Changing a nanobody against an MmcQ-like protein

Target, an MmcQ-like protein: MYRKLVEYCLSKKGAVEEYPFGPETTVIKVGGKMFALLPVTADDETASISLKCDPMIASNLREQHECVKPGYHLNKKHWNTVTADGSLSMDELQAMIDHSYDLVLRGMTKAAREAILMRIGG

Starting nanobody, numbered sequentially rather than by an antibody scheme: EVQLVESGGGLVQPGGSLRLSCAASGFIFKIWVMGWFRQAPGQEREFVALISASGSSTDYSDSARGRFTISRDNAKNTVYLQMNSLKPEDTGVYFCAAGSTMFRFGVKDIKYWGQGTQVTVSS

Predicted complex (target, then binder):
């Protein structure tokens, strides 16, 4: 599960993998901004992923899904930590990753955003 | 199973109005970018409007801007298209669409499509 989530995050245009907090935590950035944070886990272990979320949507998701908790060691208003415990499908996890990515893109200038999305290979 | 079900289409005179609805189920509606596309006979499916997951941002095609309004209700899992000042060139099948980002929302970027509702603008 961990590898599948990281692979999907890196499939987003302009996404890069970094380890600013040491080798046990994967940070995925676009345009220098974090949109995903994952503890490194074995493929047969339960993975988790921390993602940006619209604050009102984040609160609603936590109420509706036990596997969605306030961001661990992150701004709890804007970040959720999601446990891949099987209660959410891969499509649902991917949609949450996309929501986080979209929010980070929205915080950029139009020029910066277009430079990322118009890169060759997309 | 994801389902997007459009309603509200019909026959209307030029200058008239219609309100389309799209009822969504089978996925976490509130985190998706939603939109509307349309297709006239013999033409490719074209973008009409989109709305961000929270509803805070919208975008429109040049032909829709100023006449159409997209909105959403995340509590009801529904997206709407209010169409005013309708013209014969607006005739076509209107499709509800779900995509992952408001910054790439073309036909190839859409994950889920509705079956469509017919809008006919005719004198």
């Amino acid at each position: 599960m961990y590898r599948k989530l990281v692979e999907y995050c890196l499939s987003k245009k302009g996404a890069v993998e970094e380890y600013p907090f040491g080798p046990e935590t994967t940070v995925i950035k676009v345009g220098g901004k974090m949109f995903a944070l994952l503890p490194v886990t074995a493929d047969d272990e339960t993975a988790s992923i921390s993602l940006k979320c619209d604050p009102m949507i984040a609160s609603n998701l936590r109420e509706q899904h036990e596997c969605v908790k306030p961001g661990y060691h992150l701004n709890k208003k804007h970040w959720n930590t999601v446990t891949a415990d099987g209660s959410l499908s891969m499509d649902e996890l991917q949609a949450m990753i996309d929501h986080s990515y979209d929010l980070v893109l929205r915080g950029m200038t139009k020029a910066a955003r277009e430079a990322i999305l118009m890169r060759i290979g997309g | 199973e994801v389902q997007l079900v459009e309603s509200g289409g019909g026959l209307v005179q030029p200058g008239g109005s219609l309100r389309l609805s799209c009822a969504a189920s089978g996925f976490i509606f509130k985190i998706w970018v939603m939109g509307w596309f349309r297709q006239a006979p013999g033409q490719e499916r074209e973008f009409v409007a989109l709305i961000s997951a929270s509803g805070s941002s919208t975008d429109y095609s040049d032909s829709a801007r100023g006449r159409f309004t997209i909105s959403r209700d995340n509590a009801k899992n529904t997206v709407y298209l209010q169409m005013n000042s309708l013209k014969p060139e607006d005739t076509g099948v209107y499709f509800c669409a779900a995509g992952s980002t408001m910054f790439r929302f073309g036909v190839k970027d859409i994950k889920y499509w509705g079956q469509g509702t017919q809008v006919t603008v005719s004198s």

All structures and binding effects described here were predicted by computation, not measured in a laboratory.

Round 1. A53→P/M102→E was predicted to bind much more weakly than the starting design, which remained the running best. Binder A53, in CDR2, had only grazed target I57 and H99. Binder M102, in CDR3, had rested against target R106 and hydrogen-bonded through its backbone to target D102. The variant could not be placed reliably. Glutamate may have been repelled by that aspartate, or proline may have distorted CDR2.

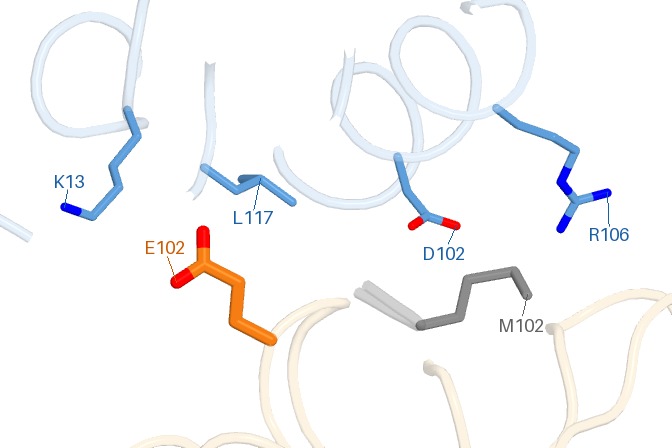
M102→E laid onto the earlier pose, with the old side chain gray, the new one orange, and target K13, D102, R106 and L117 blue. Dashes in these pictures mark polar contacts in a single prediction; a bond that most other predictions lack is treated as absent in the text.

Round 2. M102→E/F103→Y was expected to reduce affinity greatly. In CDR3, binder F103 had lain against target D102, L105, R106 and R113, where leucine and the arginine stems offered nonpolar surface for a ring. No dependable pose emerged. Suspicion fell on the glutamate shared with round 1, although neither round tested it alone.

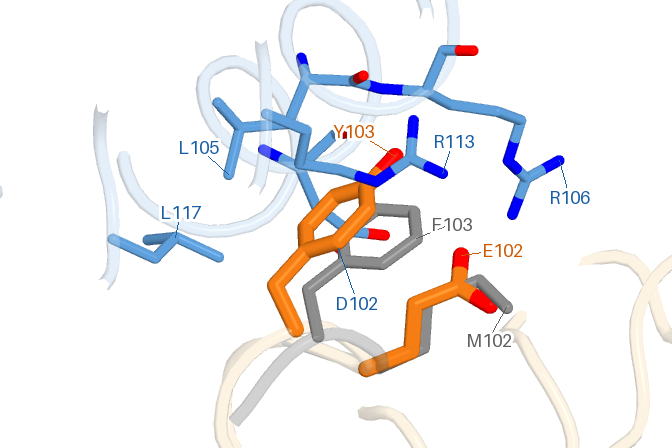
M102→E/F103→Y laid onto the earlier pose, beside target D102, L105, R106, R113 and L117.

Round 3. M102→T/F103→M was predicted to weaken binding. Threonine kept the old contacts and added hydrogen bonds to target D102 and R106. Methionine at 103 reached target L117 but left D102 and R106, and binder S56 lost its hydrogen bond to R106. The new polar contacts perhaps could not repay the exchange of a broad ring for a flexible chain.

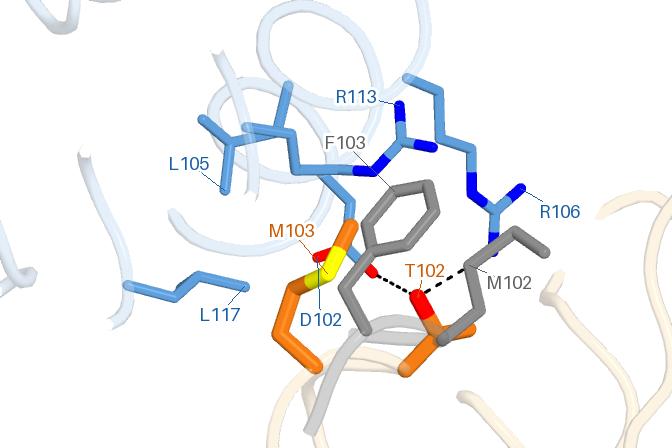
M102→T/F103→M with target D102, L105, R106, R113 and L117.

Round 4. With S52→R/K111→Y, the nanobody was predicted to bind far more weakly. Its S52, in CDR2, had brushed target R106, and its K111, in CDR3, had formed a salt bridge with target D91. The new pose was uncertain, but either change could have been costly: arginine brought a positive charge near another, and tyrosine could not supply the salt bridge.

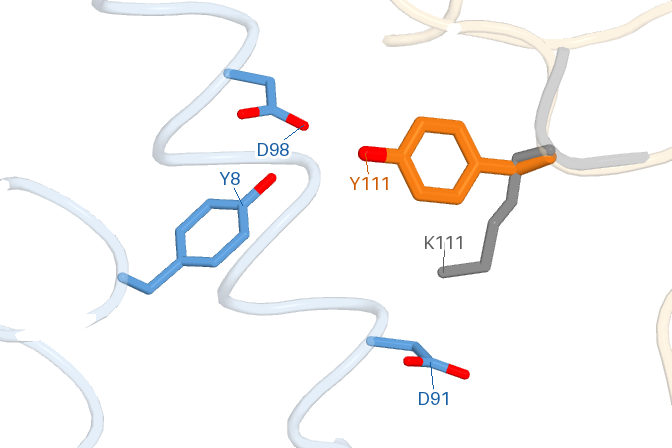
K111→Y overlaid on the earlier pose, with target Y8, D91 and D98.

Round 5. I31→W/T101→R was predicted to be severely damaging. Binder I31, in CDR1, had nestled against A95, M96 and H99 on a target helix, while binder T101, in CDR3, had hydrogen-bonded to target D102. No reliable complex was obtained. Both replacements were much larger, so crowding was plausible, even though arginine's charge might have suited the aspartate.

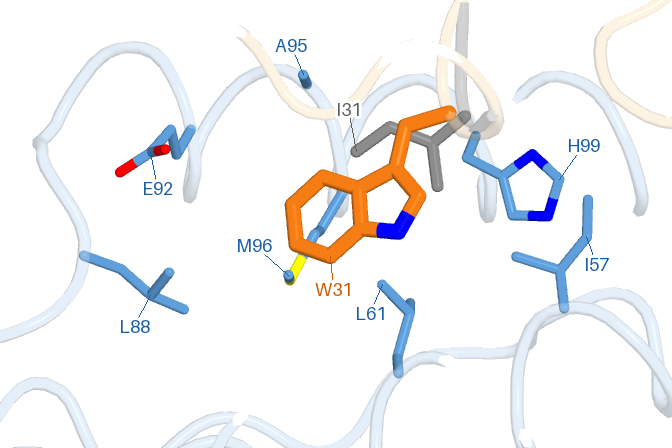
I31→W overlaid on the earlier pose, among target residues including L61, A95, M96 and H99.

Round 6. I28→A was expected to reduce affinity sharply. This CDR1 isoleucine had leaned on target E92, and shortening it left no trustworthy pose. Because the change stood alone, it showed that the position mattered to the prediction, probably through nonpolar bulk covering the glutamate's carbon stem and its surroundings.

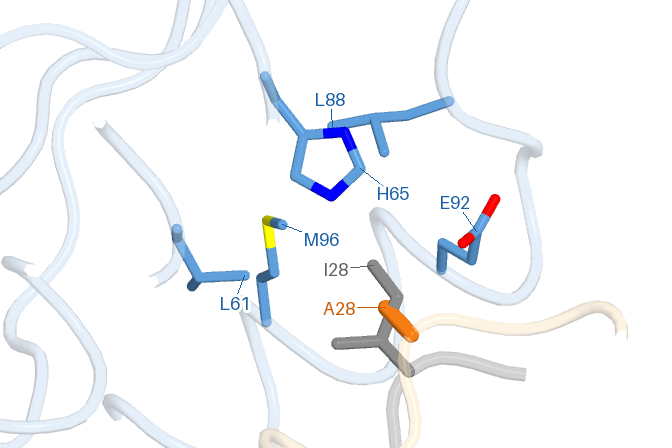
I28→A with target L61, H65, L88, E92 and M96.

Round 7. I31→R/K111→I was predicted to weaken binding greatly. It put a charge into the binder's largely nonpolar contact with target A95, M96 and H99, and removed the charge that had paired with target D91. Either mismatch could have explained the result, and there was no convincing pose to inspect.

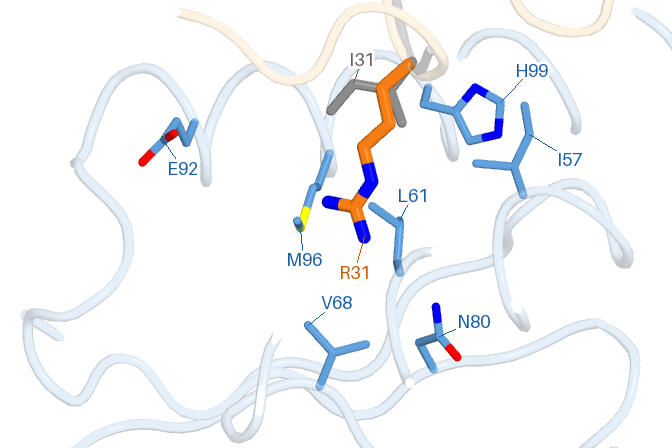
I31→R laid onto the earlier pose, near target I57, L61, E92, M96 and H99.

Round 8. For V33→H/F103→N, the prediction was much weaker binding. Binder V33, in CDR1, had made only glancing contact with target D102. The variant's placement was unresolved, but a small, polar asparagine seemed a poor substitute for the ring against target L105 and the nearby arginines. The bulkier histidine may also have contributed.

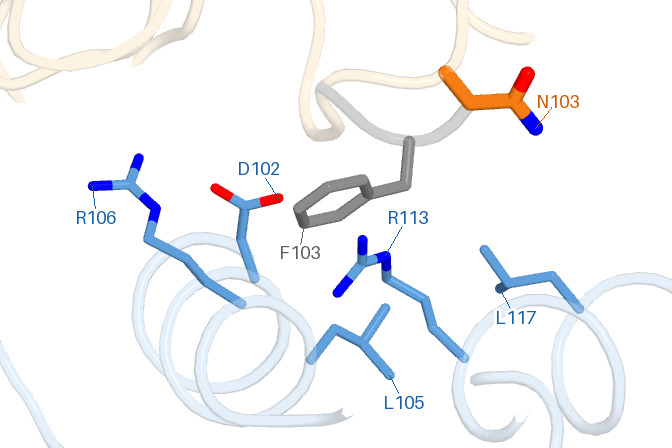
F103→N laid onto the earlier pose, with target D102, L105, R106, R113 and L117.

Round 9. T101→S/R104→S was predicted to bind more tightly and became the running best. Serine at 101 kept the hydrogen bond to target D102 with less packing. Binder R104, in CDR3, had touched target L117 but sat near the positive target K13, whereas its replacement made no lasting contact. Binder I28 gained contact with target H65 and a backbone hydrogen bond to E92, and binder I31 reached target L61. Relief of charge repulsion was a reasonable inference, though neither change was isolated.

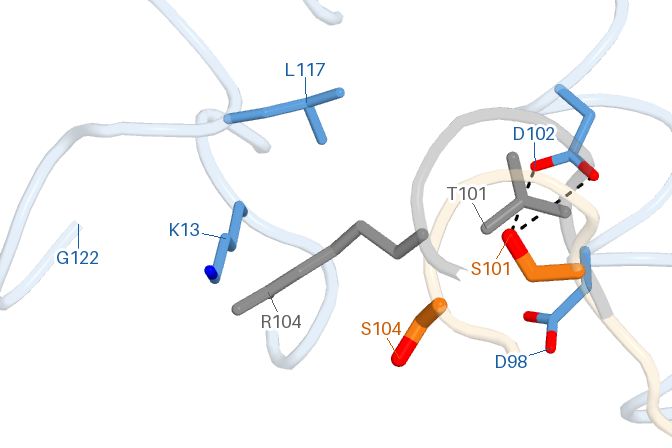
T101→S/R104→S with target K13, D98, D102 and L117.

Round 10. S54→L was expected to reduce affinity relative to the new running best. In CDR2, serine had touched target D54, and leucine extended that contact to target M56 and I57. Target R106 gained a hydrogen bond from binder S57 but lost its packing with binder M102. The larger contact surface did not pay, possibly because leucine shielded the charged aspartate from water.

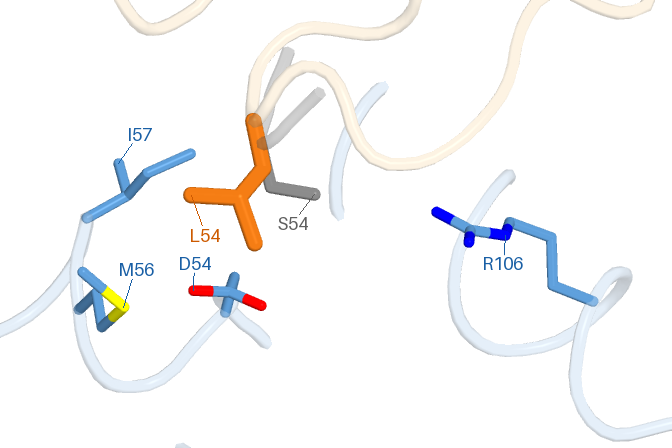
S54→L with target D54, M56, I57 and R106.

Round 11. S101→T/K111→S was predicted to be highly damaging. These binder positions had supplied a hydrogen bond to target D102 and the salt bridge to target D91, and the variant had no reliable pose. Threonine had already made that hydrogen bond in the starting design, so losing the lysine was the likelier cause, though unproven.

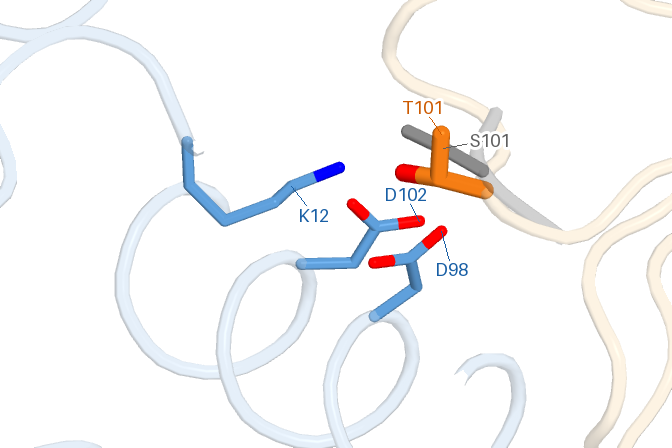
S101→T overlaid on the earlier pose, with target K12, D98 and D102.

Round 12. W32→V/M102→E was predicted to bind far more weakly. Binder W32, in CDR1, had covered target A95, which a small valine might not reach. Glutamate again replaced the methionine beside target D102 and R106, and again no pose could be trusted. Lost packing and charge repulsion both remained possible explanations.

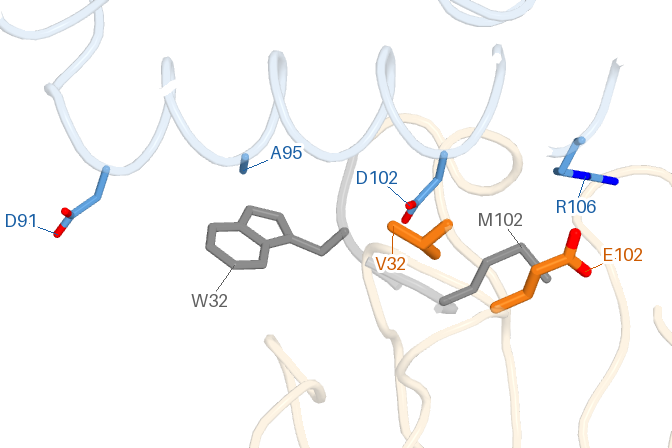
W32→V/M102→E with target D91, A95, D102 and R106.

Round 13. S56→G/F103→S was expected to reduce affinity steeply. Glycine removed a CDR2 hydrogen bond to target R106. Binder F103 had spanned target D102, L105, R106, R113 and L117, but serine retained only L117. Binder S101 also lost its bond to target D102, and binder M102 shifted its packing from R106 to D102. Together, the changes appeared to loosen this whole patch.

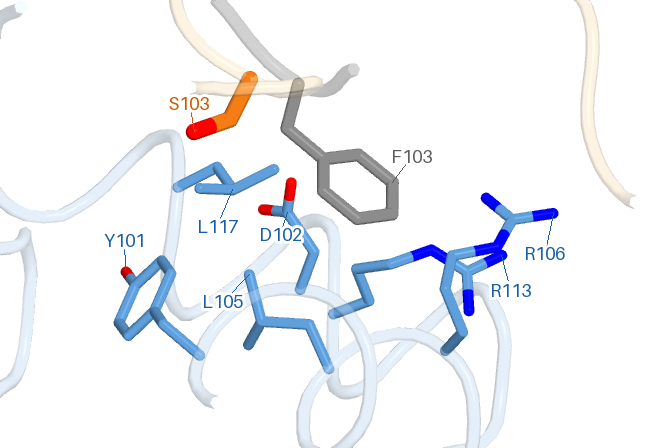
F103→S with target Y101, D102, L105, R106, R113 and L117.

Round 14. F103→Y was predicted to strengthen binding and was carried forward. Tyrosine kept the ring against target D102, L105, R113 and L117, though not R106. That arginine also lost contact with binder M102 and gained a hydrogen bond from binder S57. The added hydroxyl may have suited the patch's charged rim, but it showed no hydrogen bond to the target. The result suggested that M102→E had masked a useful change in round 2.

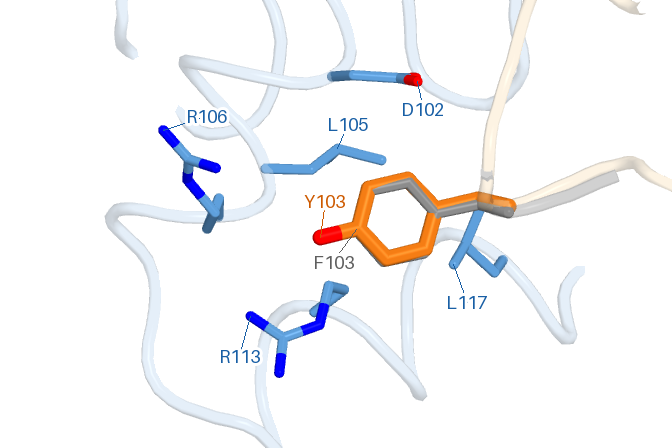
F103→Y with target D102, L105, R106, R113 and L117.

Round 15. K30→E/K108→G was expected to enhance affinity, and both changes joined the running best. In CDR1, K30 had lain along target I57, N60 and L61 and hydrogen-bonded to Q64. Glutamate kept I57 and bonded to N60 instead, while binder I28 lost its backbone bond to target E92. Position 108, in CDR3, had no persistent target contact before or after. The new hydrogen bond, lower positive charge or altered loop flexibility could each have helped.

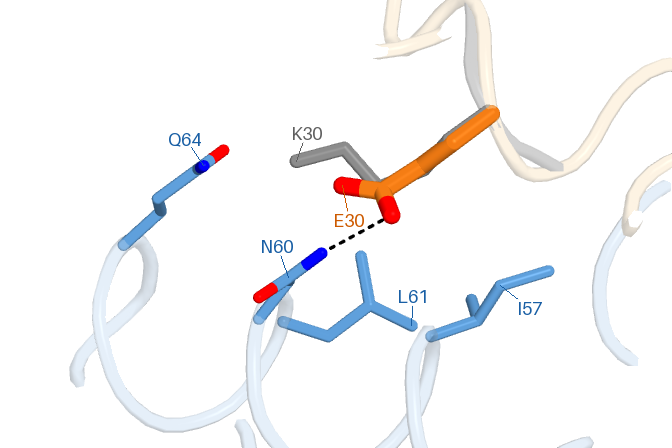
K30→E with target I57, N60, L61 and Q64.

Round 16. F27→Y/W32→Y was predicted to weaken binding greatly. In CDR1, F27 had scarcely reached target E92, whereas tyrosine settled against both H65 and E92. The smaller ring at 32 kept target A95 but lost D91. Binder I31 traded target L61 and E92 for H99, and binder S54 left target D54. Although both changes preserved aromatic rings, together they seemed to disturb the loop's fit.

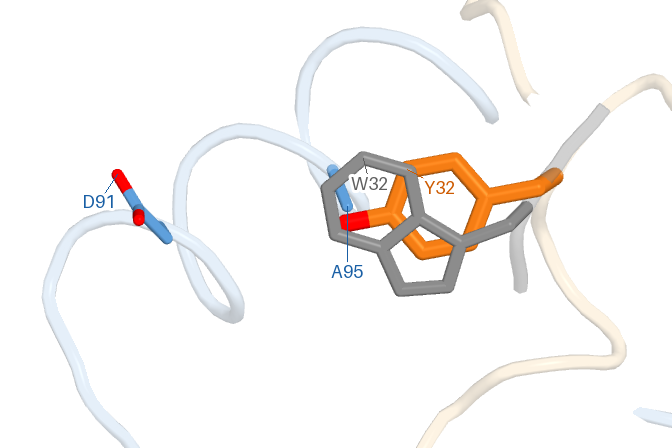
W32→Y with target D91 and A95.

Round 17. With F27→R, the nanobody was predicted to bind more weakly, so the running best stood. Arginine formed a salt bridge with target E92 and a hydrogen bond to the backbone of target S87. However, binder I31 again traded target L61 and E92 for H99, and binder W32 lost target D91. As in round 16, new contacts at 27 may have come at the expense of more valuable packing nearby.

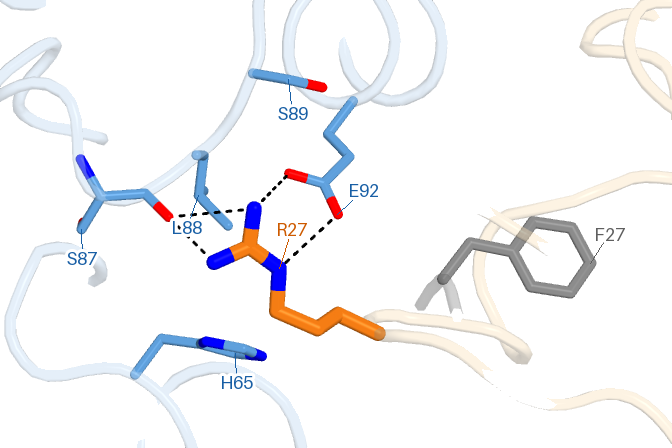
F27→R with target H65, S87, L88, S89 and E92.

The overall best design came from round 15 and carried K30→E/T101→S/F103→Y/R104→S/K108→G. Its interface was modelled with confidence, and it was predicted to bind much more tightly than the starting design.

Final sequence: EVQLVESGGGLVQPGGSLRLSCAASGFIFEIWVMGWFRQAPGQEREFVALISASGSSTDYSDSARGRFTISRDNAKNTVYLQMNSLKPEDTGVYFCAAGSSMYSFGVGDIKYWGQGTQVTVSS

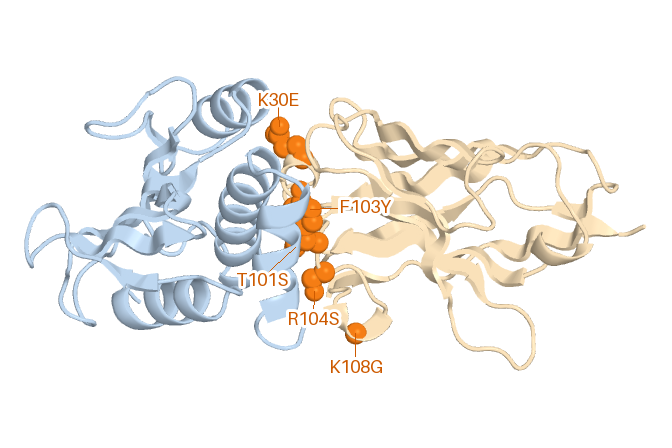
The whole final complex, with the target pale blue, the binder pale orange and the side chains that differ from the start as orange spheres.

Against this target, the predictions favored two nonpolar anchors supported by hydrogen bonds. In CDR1, binder I28, I31 and W32 covered target L61, H65, D91, E92, A95 and M96. The favored side chains were branched and nonpolar at 28 and 31, and large and aromatic at 32, although only 28 was tested alone. In CDR3, position 103 favored an aromatic ring, tyrosine over phenylalanine, against target D102, L105, R113 and L117.

Around these anchors, the favored design used small polar groups: binder S56 and S57 bonded to target R106, S100 to target D98 and S101 to target D102, while S54 touched target D54. The backbone of binder M102 also bonded to target D102, and binder E30 to target N60. Lysine at binder 111 seemed worth keeping, with some doubt, since it was never changed alone and in the final model it was binder Y112 that bonded to target D91.

The predictions argued against shrinking binder 28, and against leucine at 54 or arginine at 27, despite the contacts those last changes added. Less directly, paired changes argued against glutamate at 102, a small polar residue at 103, a bulkier or charged residue at 31, a smaller one at 32, and a positive charge at 104 near target K13.